# A nanobody against a helix and loop of an N-acetyltransferase domain protein

A tryptophan in a loop just beyond a helix was the most distinctive residue of this site on the target, an N-acetyltransferase domain-containing protein. The binder was a 123-residue nanobody. All structures and outcomes here are unverified predictions from a structural model, not measurements.

Target sequence: MSVLVDDRRTGLEIGYAATDWTNPITFDDYEQAMRDWSVQTIVKNSQPIGAVYRKGDELHVSILPAWRCQWVTKGILRQLFNRKKIATQVSAGHDYMYGILERLGFKQTTGNWMVKEQNHGH

Starting nanobody: QVQLQESGGGLVQAGGSLRLSCAASERISNFRAAGWFRQAPGREREFLAQILLRYDITYYAESVKDRTTISRDNAKNTVYLEMNNLNADDTGIYFCAASPRLSPPSSEGYDYWGQGTQVTVSS

A model of the two together, with the target as the first chain:
Amino acid sequence: MSVLVDDRRTGLEIGYAATDWTNPITFDDYEQAMRDWSVQTIVKNSQPIGAVYRKGDELHVSILPAWRCQWVTKGILRQLFNRKKIATQVSAGHDYMYGILERLGFKQTTGNWMVKEQNHGH
Amino acid sequence: QVQLQESGGGLVQAGGSLRLSCAASERISNFRAAGWFRQAPGREREFLAQILLRYDITYYAESVKDRTTISRDNAKNTVYLEMNNLNADDTGIYFCAASPRLSPPSSEGYDYWGQGTQVTVSS
């Protein structure tokens, strides 16, 4: 069972590790770039496996390669996507997410962006 | 002053395996990342494997991931590389590296380097 944990430091470290850097930056530069984002850790089987980043309507998830396709449960999807408006990107290595997001009411817009508006008023 | 010393290199038959060791002069738990690289003559240094020591998260270059394992033994202050099914393209100098901070799987992310150990794969 995958759960969100309110642990910013671990989330930043795991998220940095989960990123496929084409132009690597230092952890310090990465941490500075993320300073305005809220960061949580995804934990499964007592192991940190990913990070969730939120700012405004944007939500992004980074998952360690070994756990891709294995982290998704109804519980964590509910915790992640219970907001009225969400915008997210589906990165390379996460193509399995397009179908899941579509079933959750997201629509693909430009490129790899997926956007949701809640079907109910709130 | 951090020192890293590789051992376990030498002559290996094609199809065989190697097990390299990297002994650190201080506790490896003081580092955040350790990695293995190699360099063949006339080629750029190539990333092989990395372990993020706090979490035991491992990464492998795509070209070797099916036959390569990085591991560590904190009690012995040692990081290991095991590689199976060797071929002539695996010949080169193998380097251990370590960093006090999280680093991407590239040589620029590492502060401390060993002197390297020669691995030669014969037919």
């Amino acid at each position: 069972m995958s759960v969100l944990v309110d642990d910013r430091r671990t989330g930043l470290e795991i998220g940095y590790a989960a990123t496929d850097w084409t132009n690597p930056i230092t952890f310090d530069d990465y941490e500075q770039a993320m300073r305005d984002w809220s960061v949580q850790t995804i934990v499964k089987n007592s192991q940190p496996i990913g990070a969730v980043y939120r700012k405004g309507d944007e939500l992004h998830v980074s998952i360690l390669p070994a756990w891709r396709c294995q982290w998704v449960t109804k519980g964590i999807l509910r915790q992640l996507f219970n907001r009225k408006k969400i915008a997210t990107q589906v990165s390379a290595g996460h193509d399995y997410m397009y179908g899941i997001l579509e079933r959750l009411g997201f629509k693909q817009t430009t490129g790899n962006w997926m956007v949701k508006e809640q079907n109910h008023g709130h | 002053q951090v020192q890293l010393q590789e051992s376990g290199g030498g002559l290996v038959q094609a199809g065989g395996s190697l097990r390299l060791s990297c002994a650190a002069s201080e506790r490896i738990s003081n580092f955040r990342a350790a990695g293995w690289f190699r360099q063949a003559p006339g080629r750029e240094r190539e990333f092989l494997a990395q372990i993020l020591l706090r979490y035991d998260i491992t990464y492998y270059a795509e070209s070797v991931k099916d036959r390569t394992t990085i591991s560590r033994d904190n009690a012995k202050n040692t990081v290991y590389l095991e590689m199976n099914n060797l071929n002539a393209d695996d010949t080169g100098i193998y380097f251990c590296a370590a960093s006090p901070r999280l680093s991407p799987p590239s040589s620029e992310g590492y502060d401390y380097w060993g002197q390297g150990t020669q691995v030669t794969v014969s037919s």

Residues are numbered sequentially along each chain, without an antibody numbering scheme. The target's helical residues at the site included Arg9, Thr10, Glu13, Ile14, Tyr16, Ala17 and Phe27. Trp21, Pro24, Ile25, Thr26 and Leu64 lay in loops, and Pro48 in a strand.

Each design was made from, and compared with, the best one so far, called the baseline. The starting nanobody could not be placed on the target with confidence.

## CDR3 and CDR2 along the helix

Ser103Thr, in the binder's CDR3, ranked higher than the start. The model now settled on a pose, with Thr103 just grazing the target's Tyr16. So light a contact hardly explained the gain. Threonine's branched side chain may instead have restricted the loop's shape. The substitution was carried forward.

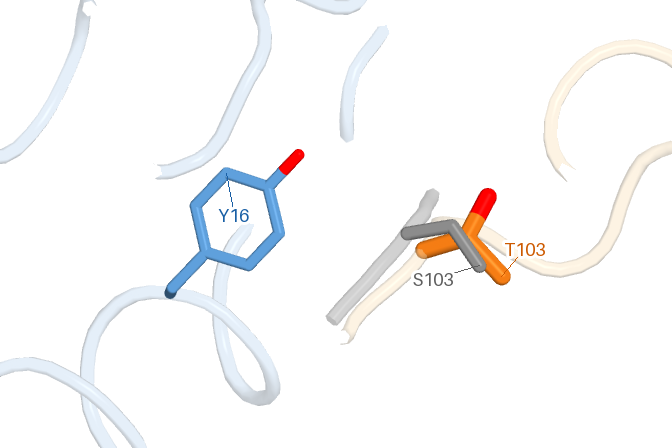
Ser103Thr near the target's Tyr16, with the old side chain in gray, the new one in orange and target residues in blue. These views use one predicted model apiece and draw its polar contacts as dashes; the description keeps to bonds found in a majority of the models.

Leu52Asn, Tyr55Phe and Ile57Val, made together in CDR2, strengthened the modelled interaction. Tyr55 had rested against the target's Thr10, Glu13, Ile14 and Pro48, with a hydrogen bond to Glu13. Phe55 gave up that bond and Thr10 but reached Leu64, a more hydrophobic setting suited to a plain aromatic ring. Position 57 moved from Leu64 to the target's Ala17, which Leu52 had packed against and Asn52 only brushed.

Elsewhere, the binder's Arg54 gained a hydrogen bond to Thr10, and its Arg32 was no longer close to the like-charged Arg9. Tyr59 traded a hydrogen bond to the Ala17 backbone for contact with Trp21, while Pro104 left Tyr16 and met Thr26. With so much shifting, no one substitution could take the credit. All three entered the baseline.

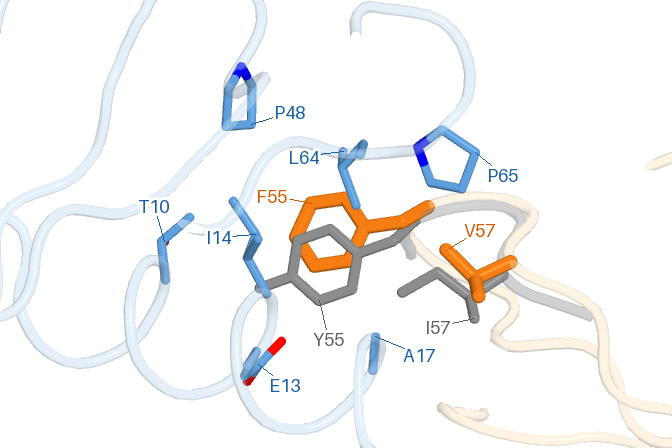
Tyr55Phe and Ile57Val near the target's Glu13, Ile14, Ala17, Pro48 and Leu64, with the old binder laid onto the new pose.

## Contacts with Trp21 and the patch around Ile14

With Pro105Ser in CDR3, the design ranked far lower. Pro105 had lain against the target's Trp21, and the serine variant had no reliable pose. Proline rings pack well on aromatic faces and also stiffen a loop, so serine probably gave up both advantages.

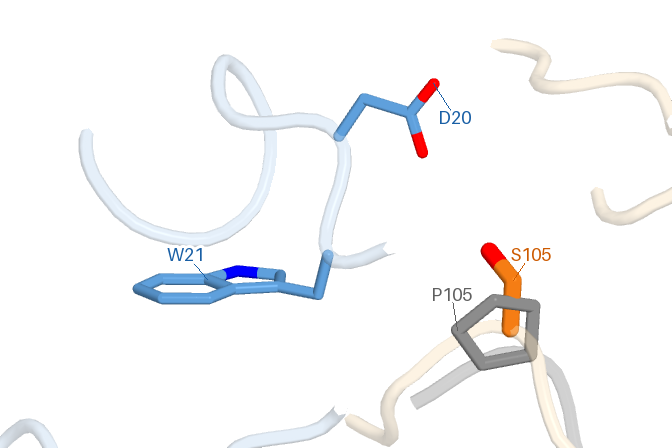
Pro105Ser beside the target's Asp20 and Trp21.

Phe55Met also made the modelled interaction much weaker. Phe55 had contacted the target's Glu13, Ile14, Pro48 and Leu64, whereas the methionine variant could not be docked convincingly. Methionine is hydrophobic but flexible, which suggested that this patch needed the broad, rigid surface of a ring as well.

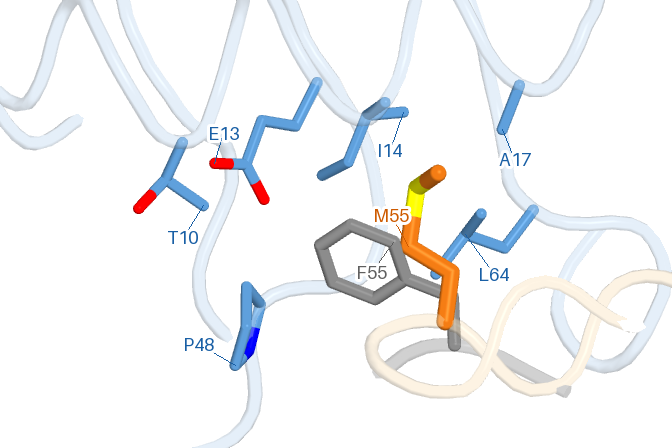
Phe55Met laid onto the earlier design's pose, near the target's Glu13, Ile14, Pro48 and Leu64.

## The surface around Glu13 and Tyr16

Leu102Ile, in CDR3, ranked lower. Both isomers touched the target's Glu13, Tyr16 and Phe27, so the visible difference lay further along the loop. The binder's Pro104 and Pro105 both came off Trp21, and Pro105 met Pro24 instead. Branching next to the backbone may have pushed the loop away from the tryptophan. Leucine stayed.

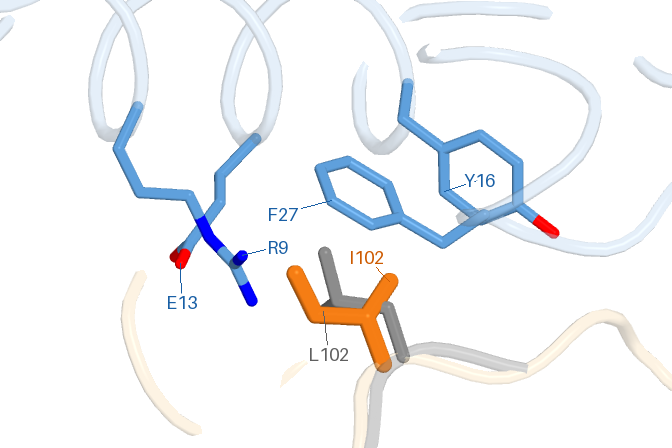
Leu102Ile among the target's Arg9, Glu13, Tyr16 and Phe27.

The modelled interaction weakened sharply with Arg54Phe in CDR2. Arginine had formed a salt bridge with the target's Glu13, and had both packed against and hydrogen-bonded to Thr10. Phenylalanine could supply neither the charge nor the hydrogen bond, a likely reason why no dependable pose emerged.

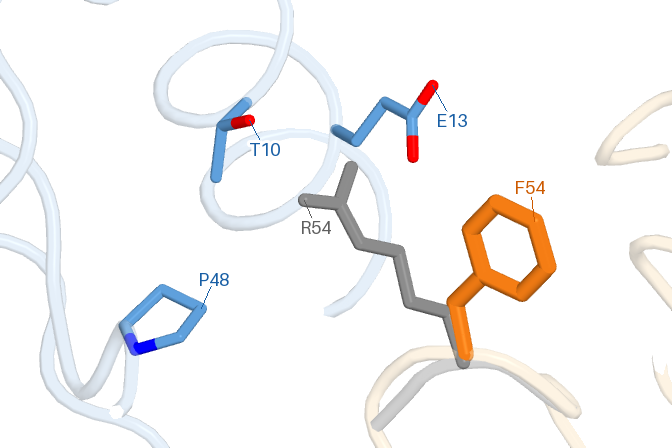
Arg54Phe laid onto the earlier design's pose, near the target's Thr10, Glu13 and Pro48.

Leu102Pro ranked higher and became the baseline. Proline kept leucine's contacts with the target's Glu13, Tyr16 and Phe27. The binder's Arg32 now packed against Glu13, while Pro104 lost Thr26. A compact ring that fixes the backbone may have held CDR3 in a suitable shape, although the contacts alone did not establish that.

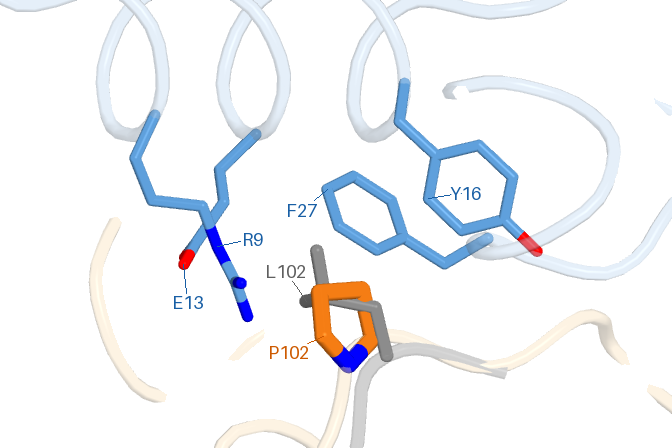
Leu102Pro among the target's Arg9, Glu13, Tyr16 and Phe27.

## Where the CDRs met the helix and the Trp21 loop

Combining Phe55His, Tyr59Ile and Pro104Met gave a design that ranked far lower, and its placement on the target became uncertain. Phe55 had covered the patch around the target's Ile14, Tyr59 had touched Trp21, and Pro104 had touched Trp21 and Ile25. Histidine is more polar than phenylalanine, and the other two substitutions removed rings from beside the tryptophan. Any of them could have been responsible.

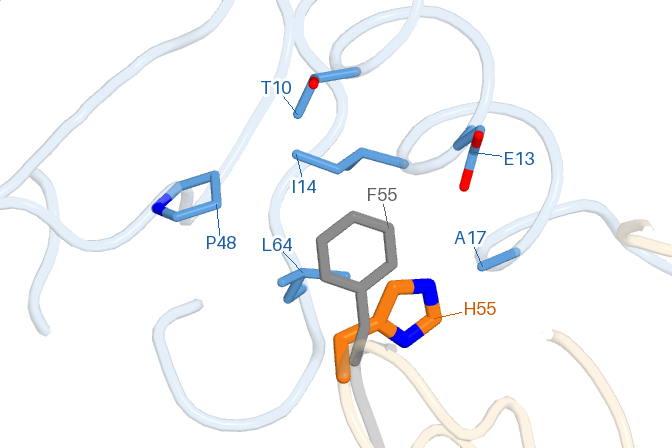
Phe55His laid onto the earlier design's pose, near the target's Glu13, Ile14, Pro48 and Leu64.

Arg32Thr in CDR1, together with Gln50Lys and Pro105Thr, left the modelled interaction much weaker. Arg32 had packed against the target's Glu13 and formed a salt bridge with it, while the short, neutral threonine scarcely reached it. Gln50 had grazed Trp21 and Pro105 had rested on it, but neither replacement held a consistent contact. The binder's Val57 also lost Ala17, and Pro104 lost Trp21. Both charge pairing and packing suffered, and their shares could not be separated.

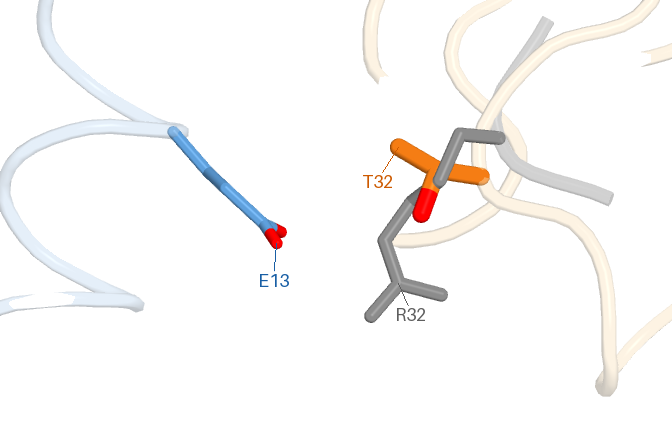
Arg32Thr beside the target's Glu13.

Phe55Tyr, which restored the original residue, ranked lower. Tyrosine still touched the target's Glu13, Ile14 and Leu64 but lost Pro48. The binder's Arg54 lost its hydrogen bond and packing with Thr10, and Arg32 its packing on Glu13, although Pro104 regained Thr26. This single substitution supported phenylalanine's own value. The extra hydroxyl apparently shifted the ring and disturbed the nearby arginine contacts.

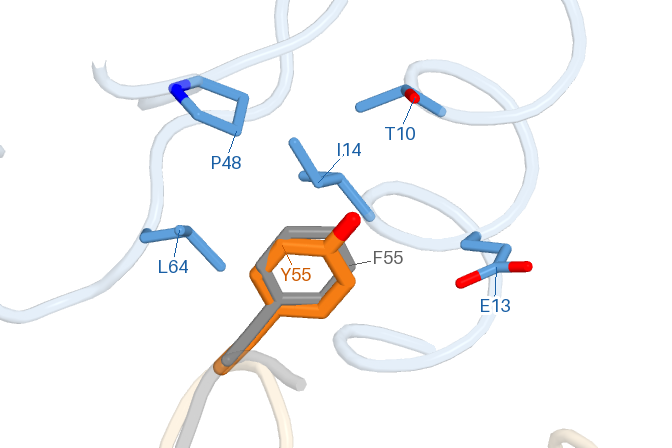
Phe55Tyr near the target's Thr10, Glu13, Ile14, Pro48 and Leu64.

Replacing three CDR3 prolines through Pro102Met, Pro104Tyr and Pro105Phe greatly weakened the modelled interaction. Met102 kept the target's Glu13, Tyr16 and Phe27 and added Ala17. However, Tyr104 sat on Pro24 instead of Trp21 and Ile25, Phe105 found no stable partner, and the binder's Tyr59 also left Trp21. The bulkier, less constrained loop seemed unable to fit around the tryptophan, though no single substitution could be blamed.

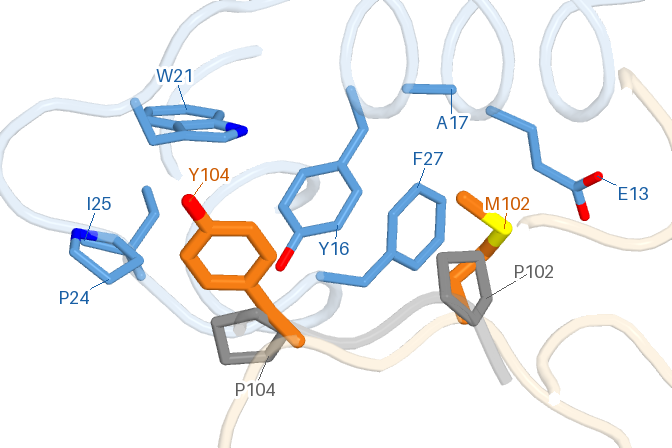
Pro102Met and Pro104Tyr near the target's Glu13, Tyr16, Trp21, Pro24, Ile25 and Phe27.

Arg54Asn ranked far below the baseline. Arginine's salt bridge to the target's Glu13 and its contacts with Thr10 gave way to a faint touch on Glu13, and the binder's Arg32 stopped packing there too. Asparagine can form hydrogen bonds but is short and uncharged. Taken with the phenylalanine result, this suggested that position 54 needed reach, positive charge or both.

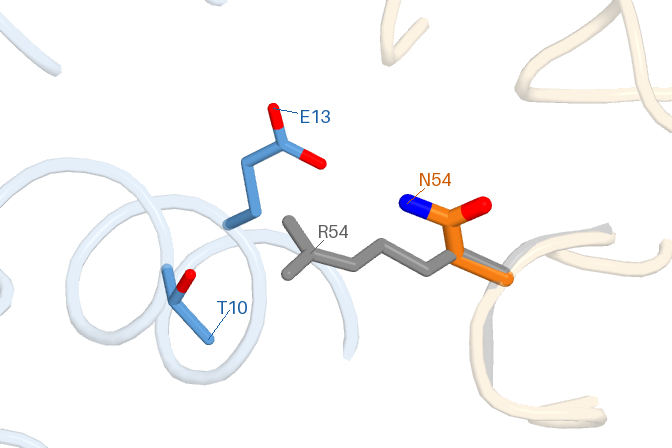
Arg54Asn near the target's Thr10 and Glu13.

## The flanks and center of CDR3

Ser99Ala, Pro100Arg and Ser106Thr together left the ranking about the same. Positions 99 and 100 had no lasting target contact before or after, while Thr106 gained one with the target's Pro24. The binder's Arg101 formed a salt bridge with Asp28 but also approached the positively charged Arg9, so attraction and repulsion may have cancelled. These substitutions were not kept.

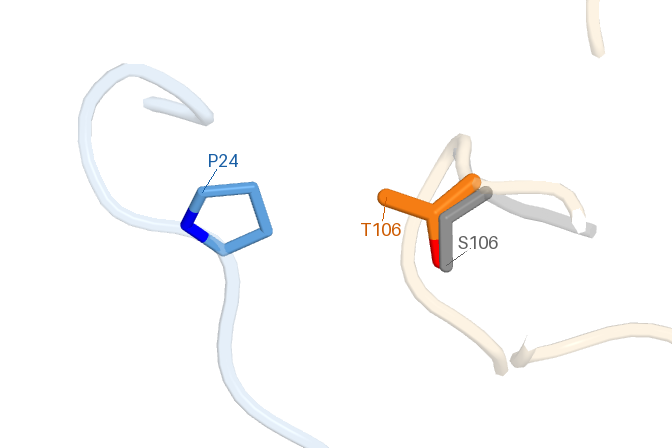
Ser106Thr beside the target's Pro24.

The modelled interaction was essentially unchanged by Pro100Arg with Ser107Glu and Glu108Gly. None of these positions engaged the target steadily in either version, which probably explained their tolerance of such different chemistry. The baseline stayed as it was.

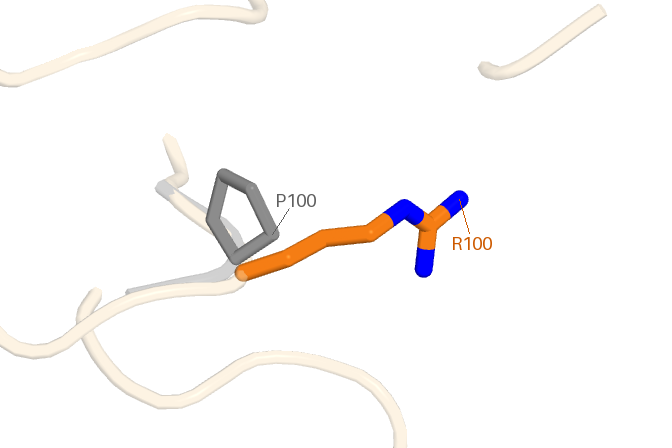
Pro100Arg, with no target residue close enough to be drawn.

Pro102Tyr ranked far lower. Proline had nestled against the target's Glu13, Tyr16 and Phe27, but with tyrosine the model found no trustworthy pose. Since leucine had been accommodated here, losing proline's rigidity was unlikely to be the whole reason. The large aromatic ring was probably too bulky.

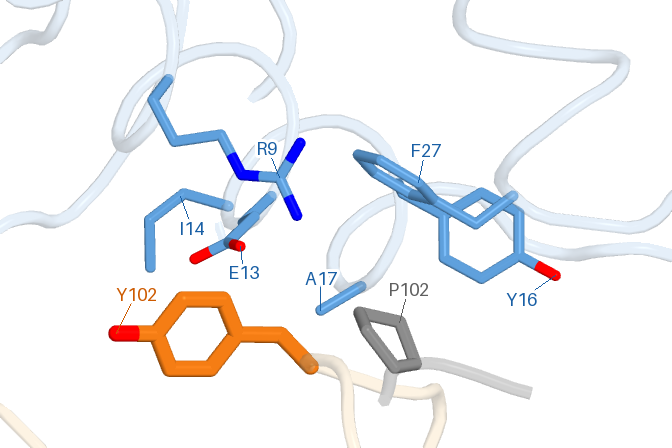
Pro102Tyr near the target's Arg9, Glu13, Tyr16, Ala17 and Phe27.

## The interface as a whole

The best design carried Leu52Asn, Tyr55Phe, Ile57Val, Leu102Pro and Ser103Thr. It ranked far higher than the start, though its predicted interface was only moderately confident.

Final nanobody: QVQLQESGGGLVQAGGSLRLSCAASERISNFRAAGWFRQAPGREREFLAQINLRFDVTYYAESVKDRTTISRDNAKNTVYLEMNNLNADDTGIYFCAASPRPTPPSSEGYDYWGQGTQVTVSS

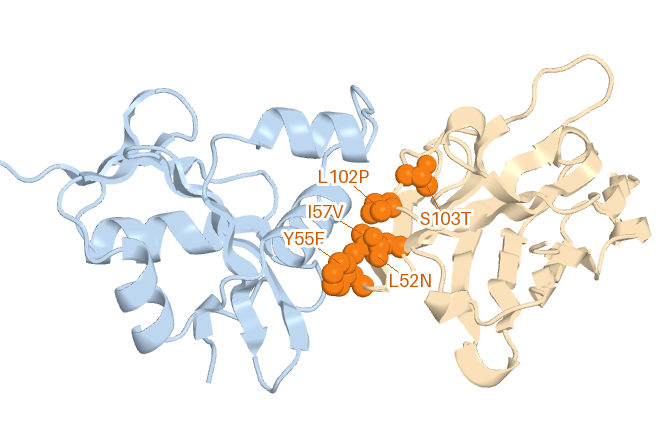
The whole final complex, with the target in pale blue, the binder in pale orange and side chains that differ from the start as orange spheres.

The predictions favored long, positive side chains around the target's Glu13. The binder's Arg54 had the clearest support and also bonded to Thr10, while Arg32 was only replaced alongside other residues. On the patch formed by the target's Ile14, Pro48 and Leu64, phenylalanine at binder position 55 was preferred to tyrosine and strongly preferred to methionine, with the binder's Val57 covering Ala17 nearby.

Against the target's Tyr16 and Phe27, the model favored a compact proline at binder position 102, followed by threonine at 103. Around Trp21 it favored rings from the binder's Tyr59, Pro104 and Pro105, of which only Pro105 was tested alone. The changes tried at binder positions 99, 100 and 106 to 108 offered no net gain. The predictions argued against neutral replacements for Arg54, isoleucine or a bulky aromatic at 102, and any substitution that drew CDR3 off Trp21.